# Side-chain substitutions in a nanobody against a bacterial nucleoside kinase

The starting design was a nanobody that met its target, a bacterial nucleoside kinase, with all three CDR loops and some framework residues.

Target sequence: MGIKNYLIEGGSGTGKTSVATELERRGYHVVHGDRVLAYVGDPETGQALAGPPKGADRIVWGYAHWIWPVDKVRVIAADTTYPVTFFCGGSRNFHKFLDLFDKVFVLDTDVETLNRRLDGRPNEPGFEPAERALVLRYHDTREYLPAGINIDTAGTVQSVVDGILAQLT

Starting nanobody: QVQLVESGGGLVQPGGSLRLSCAASGFTVSEYIMIWVRQAPGKGPEWIAYILVGGQDGRDDSTKGRFTISRDNAKNTLYLQMTSLKPEDTALYYCARGESPFSPADYRGPGTQVTVSS

The two are predicted to dock like this:
């Protein structure tokens, strides 16, 4: 009994939005972190920033400055209206609020699927080859991901969500 | 179904101004991260401005305050106000919906051409 908070993380292209949407369809309270929490800011102070300075690598700088407002996360996590809340998304400052989560799930997408998502759609905002390589490196090294329960995303979104929900017992 | 349709491009002289529009259908623009991206011939795509759900906006340093992103929720439309235009701003400009300003977009429009020339 009591309030339970779960974090669903994963690198770019791992299907966080699809998982979040399916959880919502099933009636769970879901916080779409990338849409409703995340902002560009200083991970130590929380101060909002306009964007990368001239000369900065957009991907490196962006990953380092995509953060969640710690006080807002704390307020949402404490809200007794919802016995279960899923926070879905990534942040650079997760270490400041990771203790609020009862479990952390990390989505794992195979590299072939990730490459297809990075390549195979004309009219996407594109990546320079070096930017693509950084995204793939971060996926491989997991250097911006928290420790957590690895969730294989190979199946349908329904089966992925089933696997997550099976872990809550 | 999600659609994004840009308008407002055209030929303009250096120092001129344009306002680009991005009409959205199939979703509410204020509920998503929205981005303006441009692509010049022979170059890769370059994001230039974003607006977050909470209203924080940002822009690439190369535009140095010449470009302002905004949205009109009643019209479900995203705007890019461009001033002091330079020949290097010549590009195809398109709007996009994404999970972050630093990641691939979910959807984009076909774009509107901006040409800055004497």
């Amino acid at each position: 009994m009591g309030i339970k908070n779960y974090l669903i993380e994963g690198g770019s292209g791992t299907g966080k939005t699809s998982v979040a949407t399916e959880l919502e369809r099933r009636g769970y309270h879901v916080v779409h972190g990338d849409r409703v929490l995340a902002y560009v800011g200083d991970p130590e102070t929380g101060q909002a920033l306009a964007g990368p300075p001239k000369g900065a690598d957009r991907i490196v700088w962006g990953y380092a400055h995509w953060i969640w407002p710690v006080d807002k996360v704390r307020v949402i996590a404490a809200d007794t209206t919802y016995p279960v809340t899923f926070f879905c998304g990534g942040s650079r400052n997760f270490h400041k609020f990771l203790d609020l989560f009862d479990k952390v799930f990390v989505l794992d997408t195979d590299v072939e699927t990730l490459n297809r998502r990075l390549d195979g759609r004309p009219n996407e905002p594109g990546f320079e080859p070096a930017e693509r390589a950084l995204v793939l490196r971060y996926h491989d090294t997991r250097e911006y991901l928290p420790a957590g329960i690895n969730i294989d995303t190979a199946g349908t979104v329904q089966s992925v969500v089933d696997g997550i929900l099976a872990q809550l017992t | 179904q999600v659609q994004l349709v840009e308008s407002g491009g055209g030929l303009v002289q250096p120092g001129g101004s344009l306002r680009l529009s991005c009409a959205a259908s199939g979703f509410t623009v204020s509920e998503y991260i929205m981005i303006w991206v441009r692509q010049a011939p022979g170059k890769g795509p370059e994001w230039i401005a974003y607006i977050l759900v909470g209203g924080q906006d940002g822009r690439d340093d190369s535009t140095k305050g010449r470009f302002t992103i905004s949205r009109d929720n009643a019209k479900n439309t995203l705007y890019l106000q461009m001033t002091s235009l330079k020949p290097e701003d010549t590009a195809l400009y398109y709007c996009a919906r994404g999970e972050s300003p630093f990641s691939p977009a979910d959807y984009r429009g076909p774009g509107t051409q901006v040409t800055v020339s004497s």

With each chain numbered sequentially, CDR1 lay against target Arg35 and Trp66, CDR2 hydrogen-bonded to the target backbone at Val40, Leu49 and Ala50, and CDR3 covered target Arg58, Trp61, Gly62 and Trp66. All structures were computed predictions, and outcomes came from scoring their interfaces, not from measurement. Each round modified the reference, meaning the best design so far.

## Round 1: Y50N and D57S

Y50N with D57S, both in CDR2, lowered predicted affinity sharply. Binder Tyr50 had rested on target Val40 and hydrogen-bonded to the Ala50 backbone, which binder Asp57 only grazed. The variant could not be placed reliably, so losing the aromatic ring was only a plausible cause.

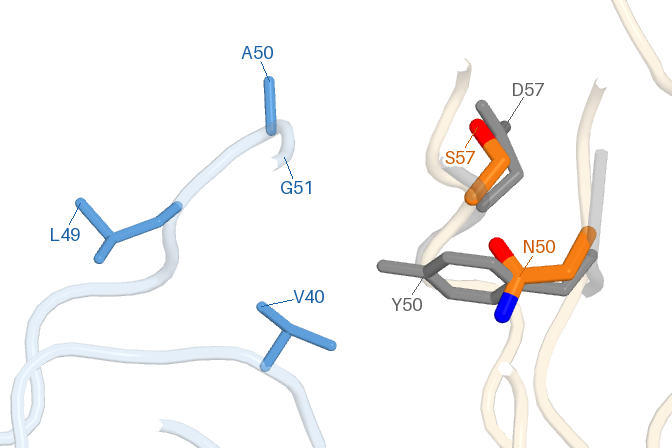
Y50N and D57S near target Val40 and Ala50, with old side chains gray, new ones orange and target residues blue. Only one of the repeated predictions is pictured each time, with dashes for its possible hydrogen bonds; the text counts only contacts that most of the models share.

## Round 2: P101D

P101D, in CDR3, was inferior by the score. The proline had leaned on target Trp66, and the variant had no trustworthy pose. A carboxylate probably suited this aromatic surface poorly.

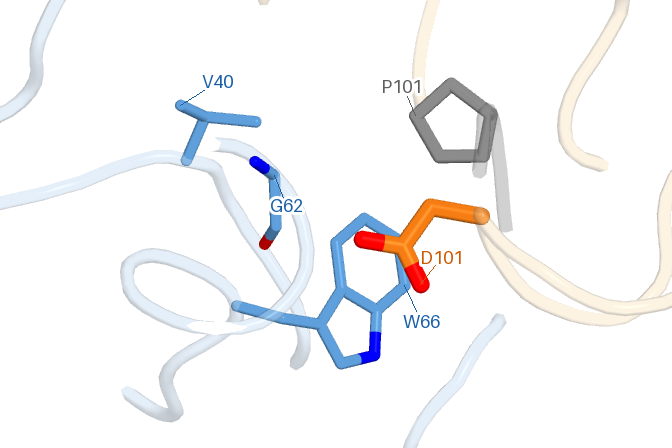
P101D beside target Val40, Gly62 and Trp66.

## Round 3: V53P, G54V, P101F and F102Y

With V53P, G54V, P101F and F102Y, predicted affinity rose, and all four were kept. In CDR2, Pro53 retained the contact with target Arg35, while Val54 reached target Val36 and Leu37, where glycine had offered no side chain.

The pose shifted, and binder Phe101 spread across target Val40, Pro52, Arg58, Trp61, Gly62 and Trp66, its backbone hydrogen-bonding to Arg58. Binder Phe102 had held much of that patch; its replacement, Tyr102, lay against target Gly62, Tyr63 and Trp66. Broader nonpolar burial probably outweighed contacts lost elsewhere, though no single substitution could be credited.

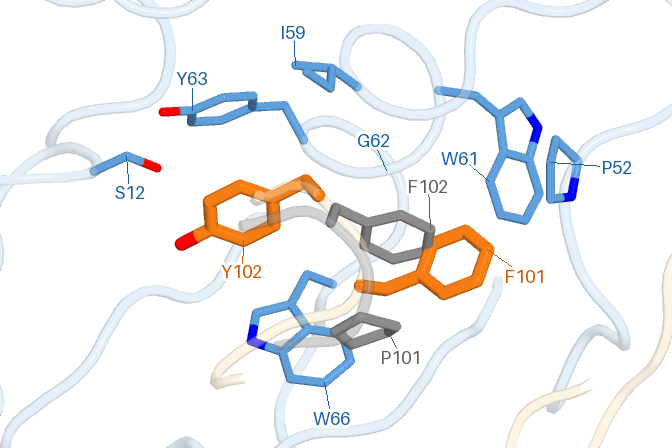
F102Y and P101F among target Pro52, Trp61, Tyr63 and Trp66.

## Round 4: A105L

A105L, in CDR3, proved superior by the score and joined the reference. Alanine had lacked a stable partner, whereas leucine reached target Arg58, plausibly using the nonpolar stretch of that long side chain. Binder Trp47 left Arg58, and binder Asp106 gained target Arg121.

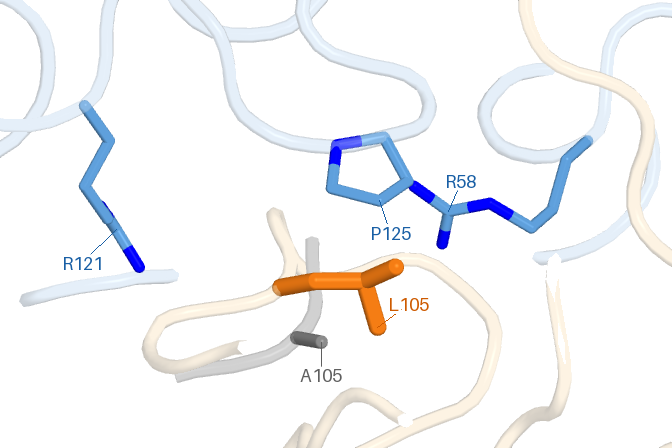
A105L with target Arg58, Arg121 and Pro125.

## Round 5: L52M and S100N

After L52M and S100N, predicted affinity fell. Binder Met52 still met target Tyr39 and Trp66, and binder Asn100 still met Trp66. Binder Asp106 lost target Arg121, but the contacts offered no clear explanation.

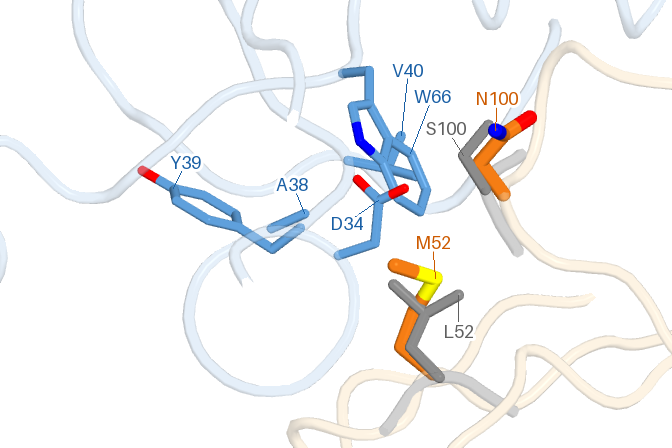
L52M and S100N beside target Tyr39 and Trp66.

## Round 6: Q56V

Q56V, in CDR2, was far inferior by the score. Glutamine had hydrogen-bonded to the backbone of target Val40 and Leu49; valine made no lasting contact. Its short, nonpolar side chain could not replace those bonds, which likely explained the loss.

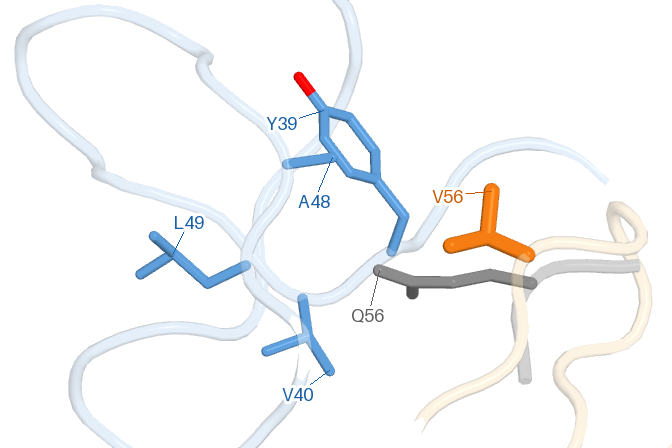
Q56V near target Val40 and Leu49.

## Round 7: E31D, V54L, P104A and L105I

Together, E31D, V54L, P104A and L105I lowered predicted affinity. Binder Asp31 engaged target Arg35 more fully, and binder Leu54 kept target Val36 and Leu37. In CDR3, position 104 traded target Val135 for Phe127, and position 105 traded target Arg58 for Pro125. Losing proline's rigidity or the leucine contact may have mattered.

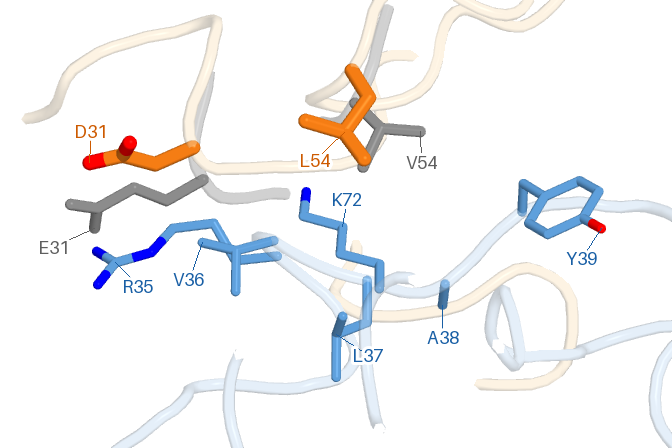
V54L and E31D with target Arg35, Val36 and Leu37.

## Round 8: E31D and L105F

E31D with L105F left predicted affinity essentially level, and the reference stood. Binder Asp31 settled against target Arg35, which glutamate had only brushed, while binder Phe105 kept target Arg58. A ring apparently served about as well as leucine.

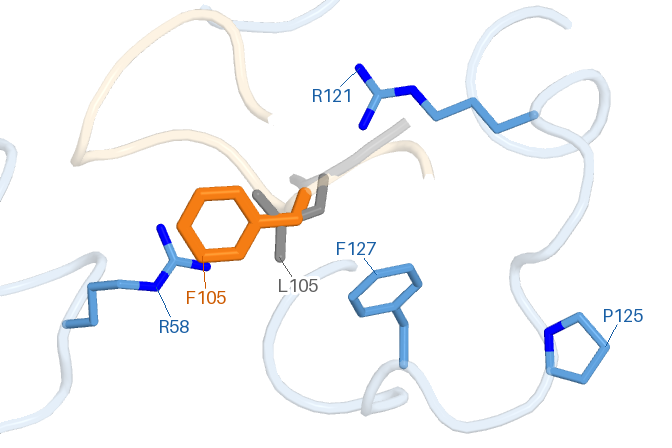
L105F near target Arg58 and Phe127.

## Round 9: F101V

F101V scored about even with the reference and was not adopted. Valine kept target Val40, Trp66 and the backbone hydrogen bond to Arg58, while giving up Pro52 and Trp61. An aromatic ring therefore seemed dispensable here.

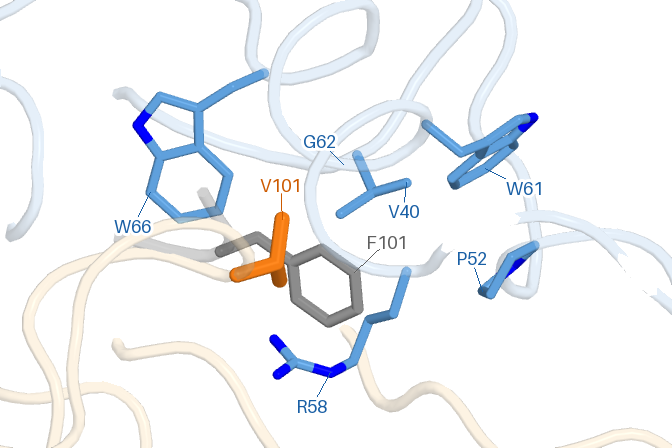
F101V among target Val40, Arg58, Trp61 and Trp66.

## Round 10: V54Y, Y102L, L105Q and D106Y

Under V54Y, Y102L, L105Q and D106Y, predicted affinity fell steeply. Binder Tyr54 lost target Leu37, and binder Gln105 lost target Arg58. In a shifted pose, binder Leu102 left target Trp66 for a patch including Val135 and Tyr138, while binder Tyr106 exchanged target Arg121 for Pro125 and Phe127. The new contacts apparently could not offset a disrupted CDR3, where Phe101 also lost its backbone hydrogen bond.

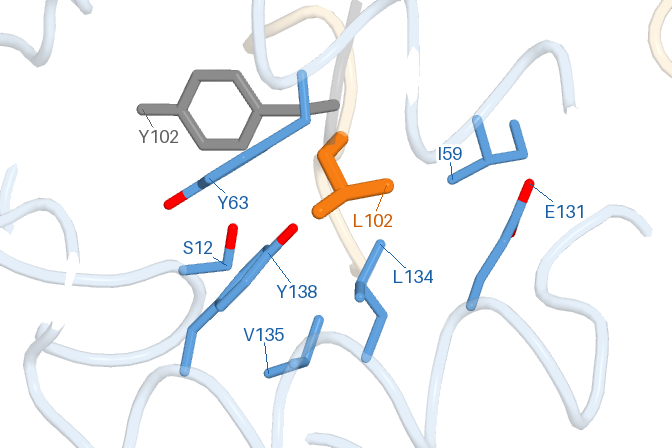
Y102L with target Ser12, Tyr63, Val135 and Tyr138.

## Round 11: F101D

F101D came out inferior by the score. Of phenylalanine's broad patch, aspartate retained only target Trp66, and the backbone bond to Arg58 disappeared. Since valine had been tolerated, charge was a likelier problem than size, because burying a carboxylate strips it of water.

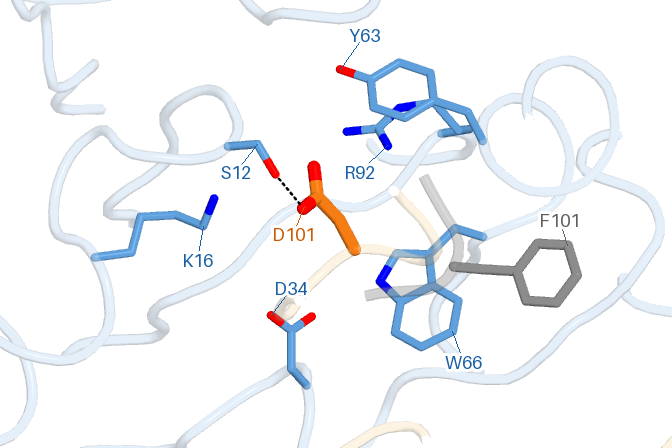
F101D near target Asp34 and Trp66, with the old binder overlaid on the new pose.

## Round 12: E31D, V54L, P104G and L105F

Combining E31D, V54L, P104G and L105F reduced predicted affinity. Binder Asp31 and Phe105 repeated their contacts from the neutral round 8, pointing to the other two substitutions. Binder Leu54 kept valine's partners, but Gly104 lost target Val135 and may have loosened CDR3.

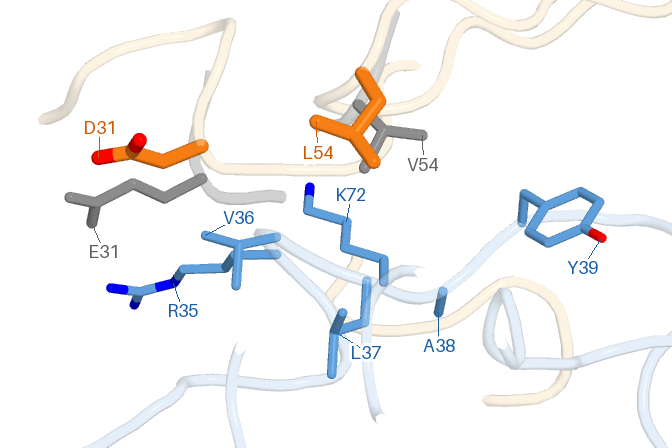
V54L and E31D beside target Arg35, Val36 and Leu37.

## Round 13: Y102N, S103Y, P104W and Y107S

The CDR3 set Y102N, S103Y, P104W and Y107S was inferior by the score. Binder Asn102 kept only target Tyr63, and binder Tyr103 lost serine's hydrogen bonds to target Ser12 and Arg58. Position 107 stayed peripheral. Binder Trp104 added target Leu118 and Arg121, seemingly too little compensation.

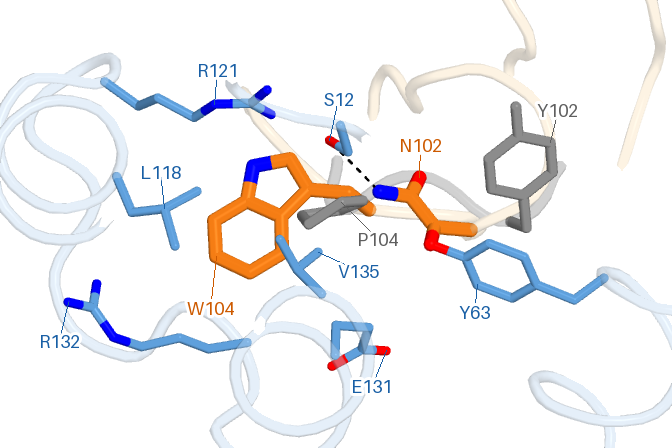
P104W and Y102N with target Tyr63, Leu118, Arg121 and Val135.

## Round 14: F101Y

F101Y made little difference to predicted affinity, so phenylalanine stayed. Tyrosine preserved most of the patch, including target Val40, Trp66 and the backbone bond to Arg58. Its hydroxyl brought no evident benefit.

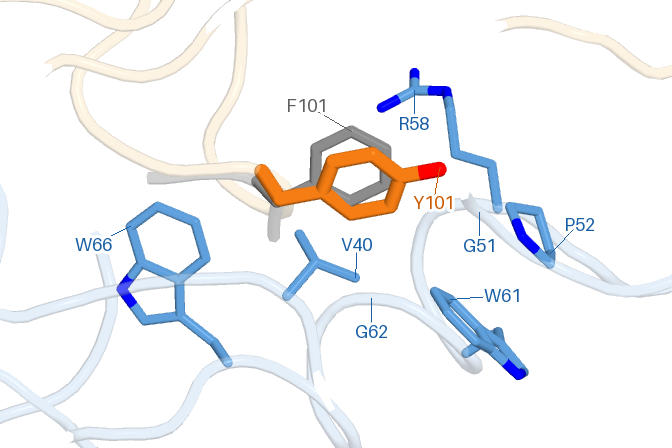
F101Y among target Val40, Arg58, Trp61 and Trp66.

## Round 15: D106E

D106E roughly tied with the reference and was not kept. The CDR3 aspartate had rested against target Arg121, whereas the longer glutamate only skimmed Arg121 and Glu124, suggesting that this contact contributed little.

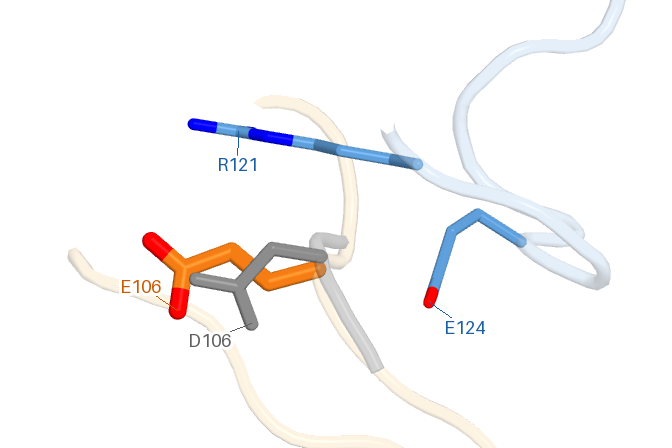
D106E near target Arg121 and Glu124.

## Round 16: E99Y

With E99Y, predicted affinity held steady, and the reference was unchanged. Either CDR3 side chain made only glancing contact with target Thr17, Asp34 and Trp66, perhaps too little for its chemistry to matter.

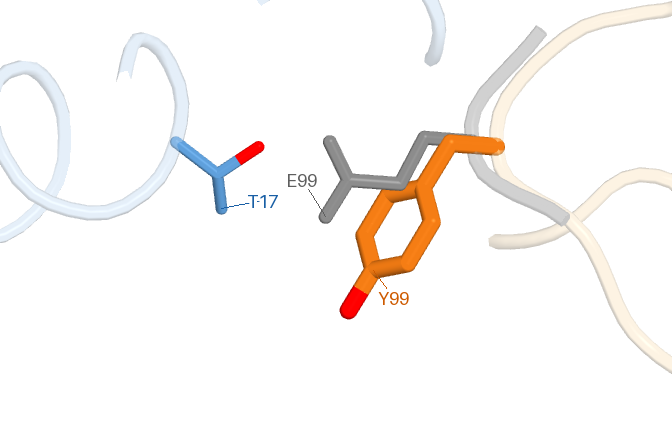
E99Y beside target Thr17.

## Round 17: E31N and I33V

E31N and I33V, in CDR1, raised predicted affinity and were carried forward. Binder Asn31 lay against target Arg35, which glutamate had grazed, and binder Val33 met target Trp66, where the reference's isoleucine had no consistent contact. The shorter side chains may have let CDR1 sit more snugly, though their effects were not separated.

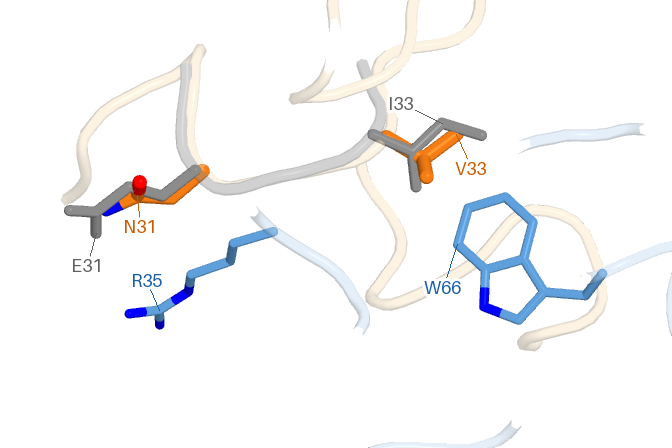
E31N and I33V with target Arg35 and Trp66.

## Round 18: P53Y

P53Y caused a large fall in predicted affinity. Tyrosine kept target Arg35 and added Val36, but binder Asn31, Val33 and Val54 lost target Arg35, Trp66 and Leu37, respectively. The bulky ring probably propped its neighbours away from the surface.

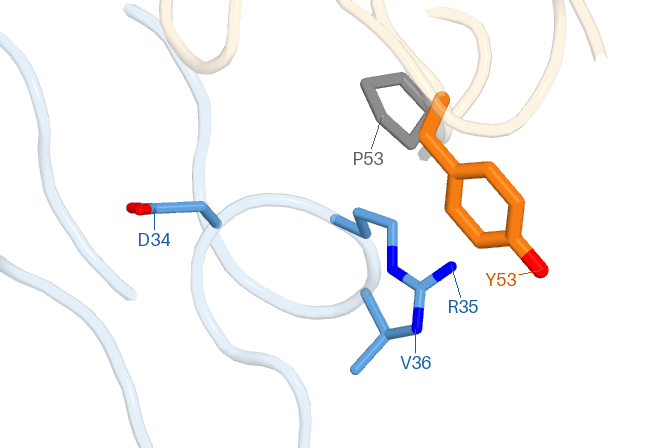
P53Y near target Asp34, Arg35 and Val36.

## The resulting design

The best design came from round 17 and carried E31N, I33V, V53P, G54V, P101F, F102Y and A105L. It was far superior to the start by the score, with a confidently predicted interface.

Final nanobody: QVQLVESGGGLVQPGGSLRLSCAASGFTVSNYVMIWVRQAPGKGPEWIAYILPVGQDGRDDSTKGRFTISRDNAKNTLYLQMTSLKPEDTALYYCARGESFYSPLDYRGPGTQVTVSS

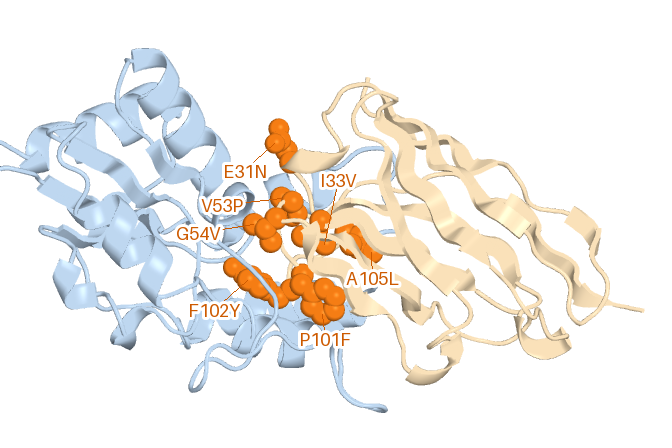
The final complex, with the target pale blue, the binder pale orange and side chains differing from the start as orange spheres.

## What the predictions favored

The predictions favored nonpolar coverage of the target surface around Val40, Arg58, Trp61 and Trp66. Binder position 101 accepted Phe, Tyr or Val, each keeping a backbone hydrogen bond to target Arg58. Position 105 favored leucine over alanine, with phenylalanine apparently tolerated. In CDR2, Gln56 supplied the clearest polar anchor, probably supported by Tyr50.

On evidence from grouped substitutions only, the preferred binder also had compact Asn31, Val33, Pro53 and Val54, aromatic Tyr102 and rigid Pro104. Binder positions 99 and 106 tolerated the single substitutions tried. The predictions argued against aspartate at 101, a bulky ring at 53, removing CDR2's hydrogen-bonding side chains, and extending CDR3 toward new surface at the expense of its hold around target Arg58 and Trp66.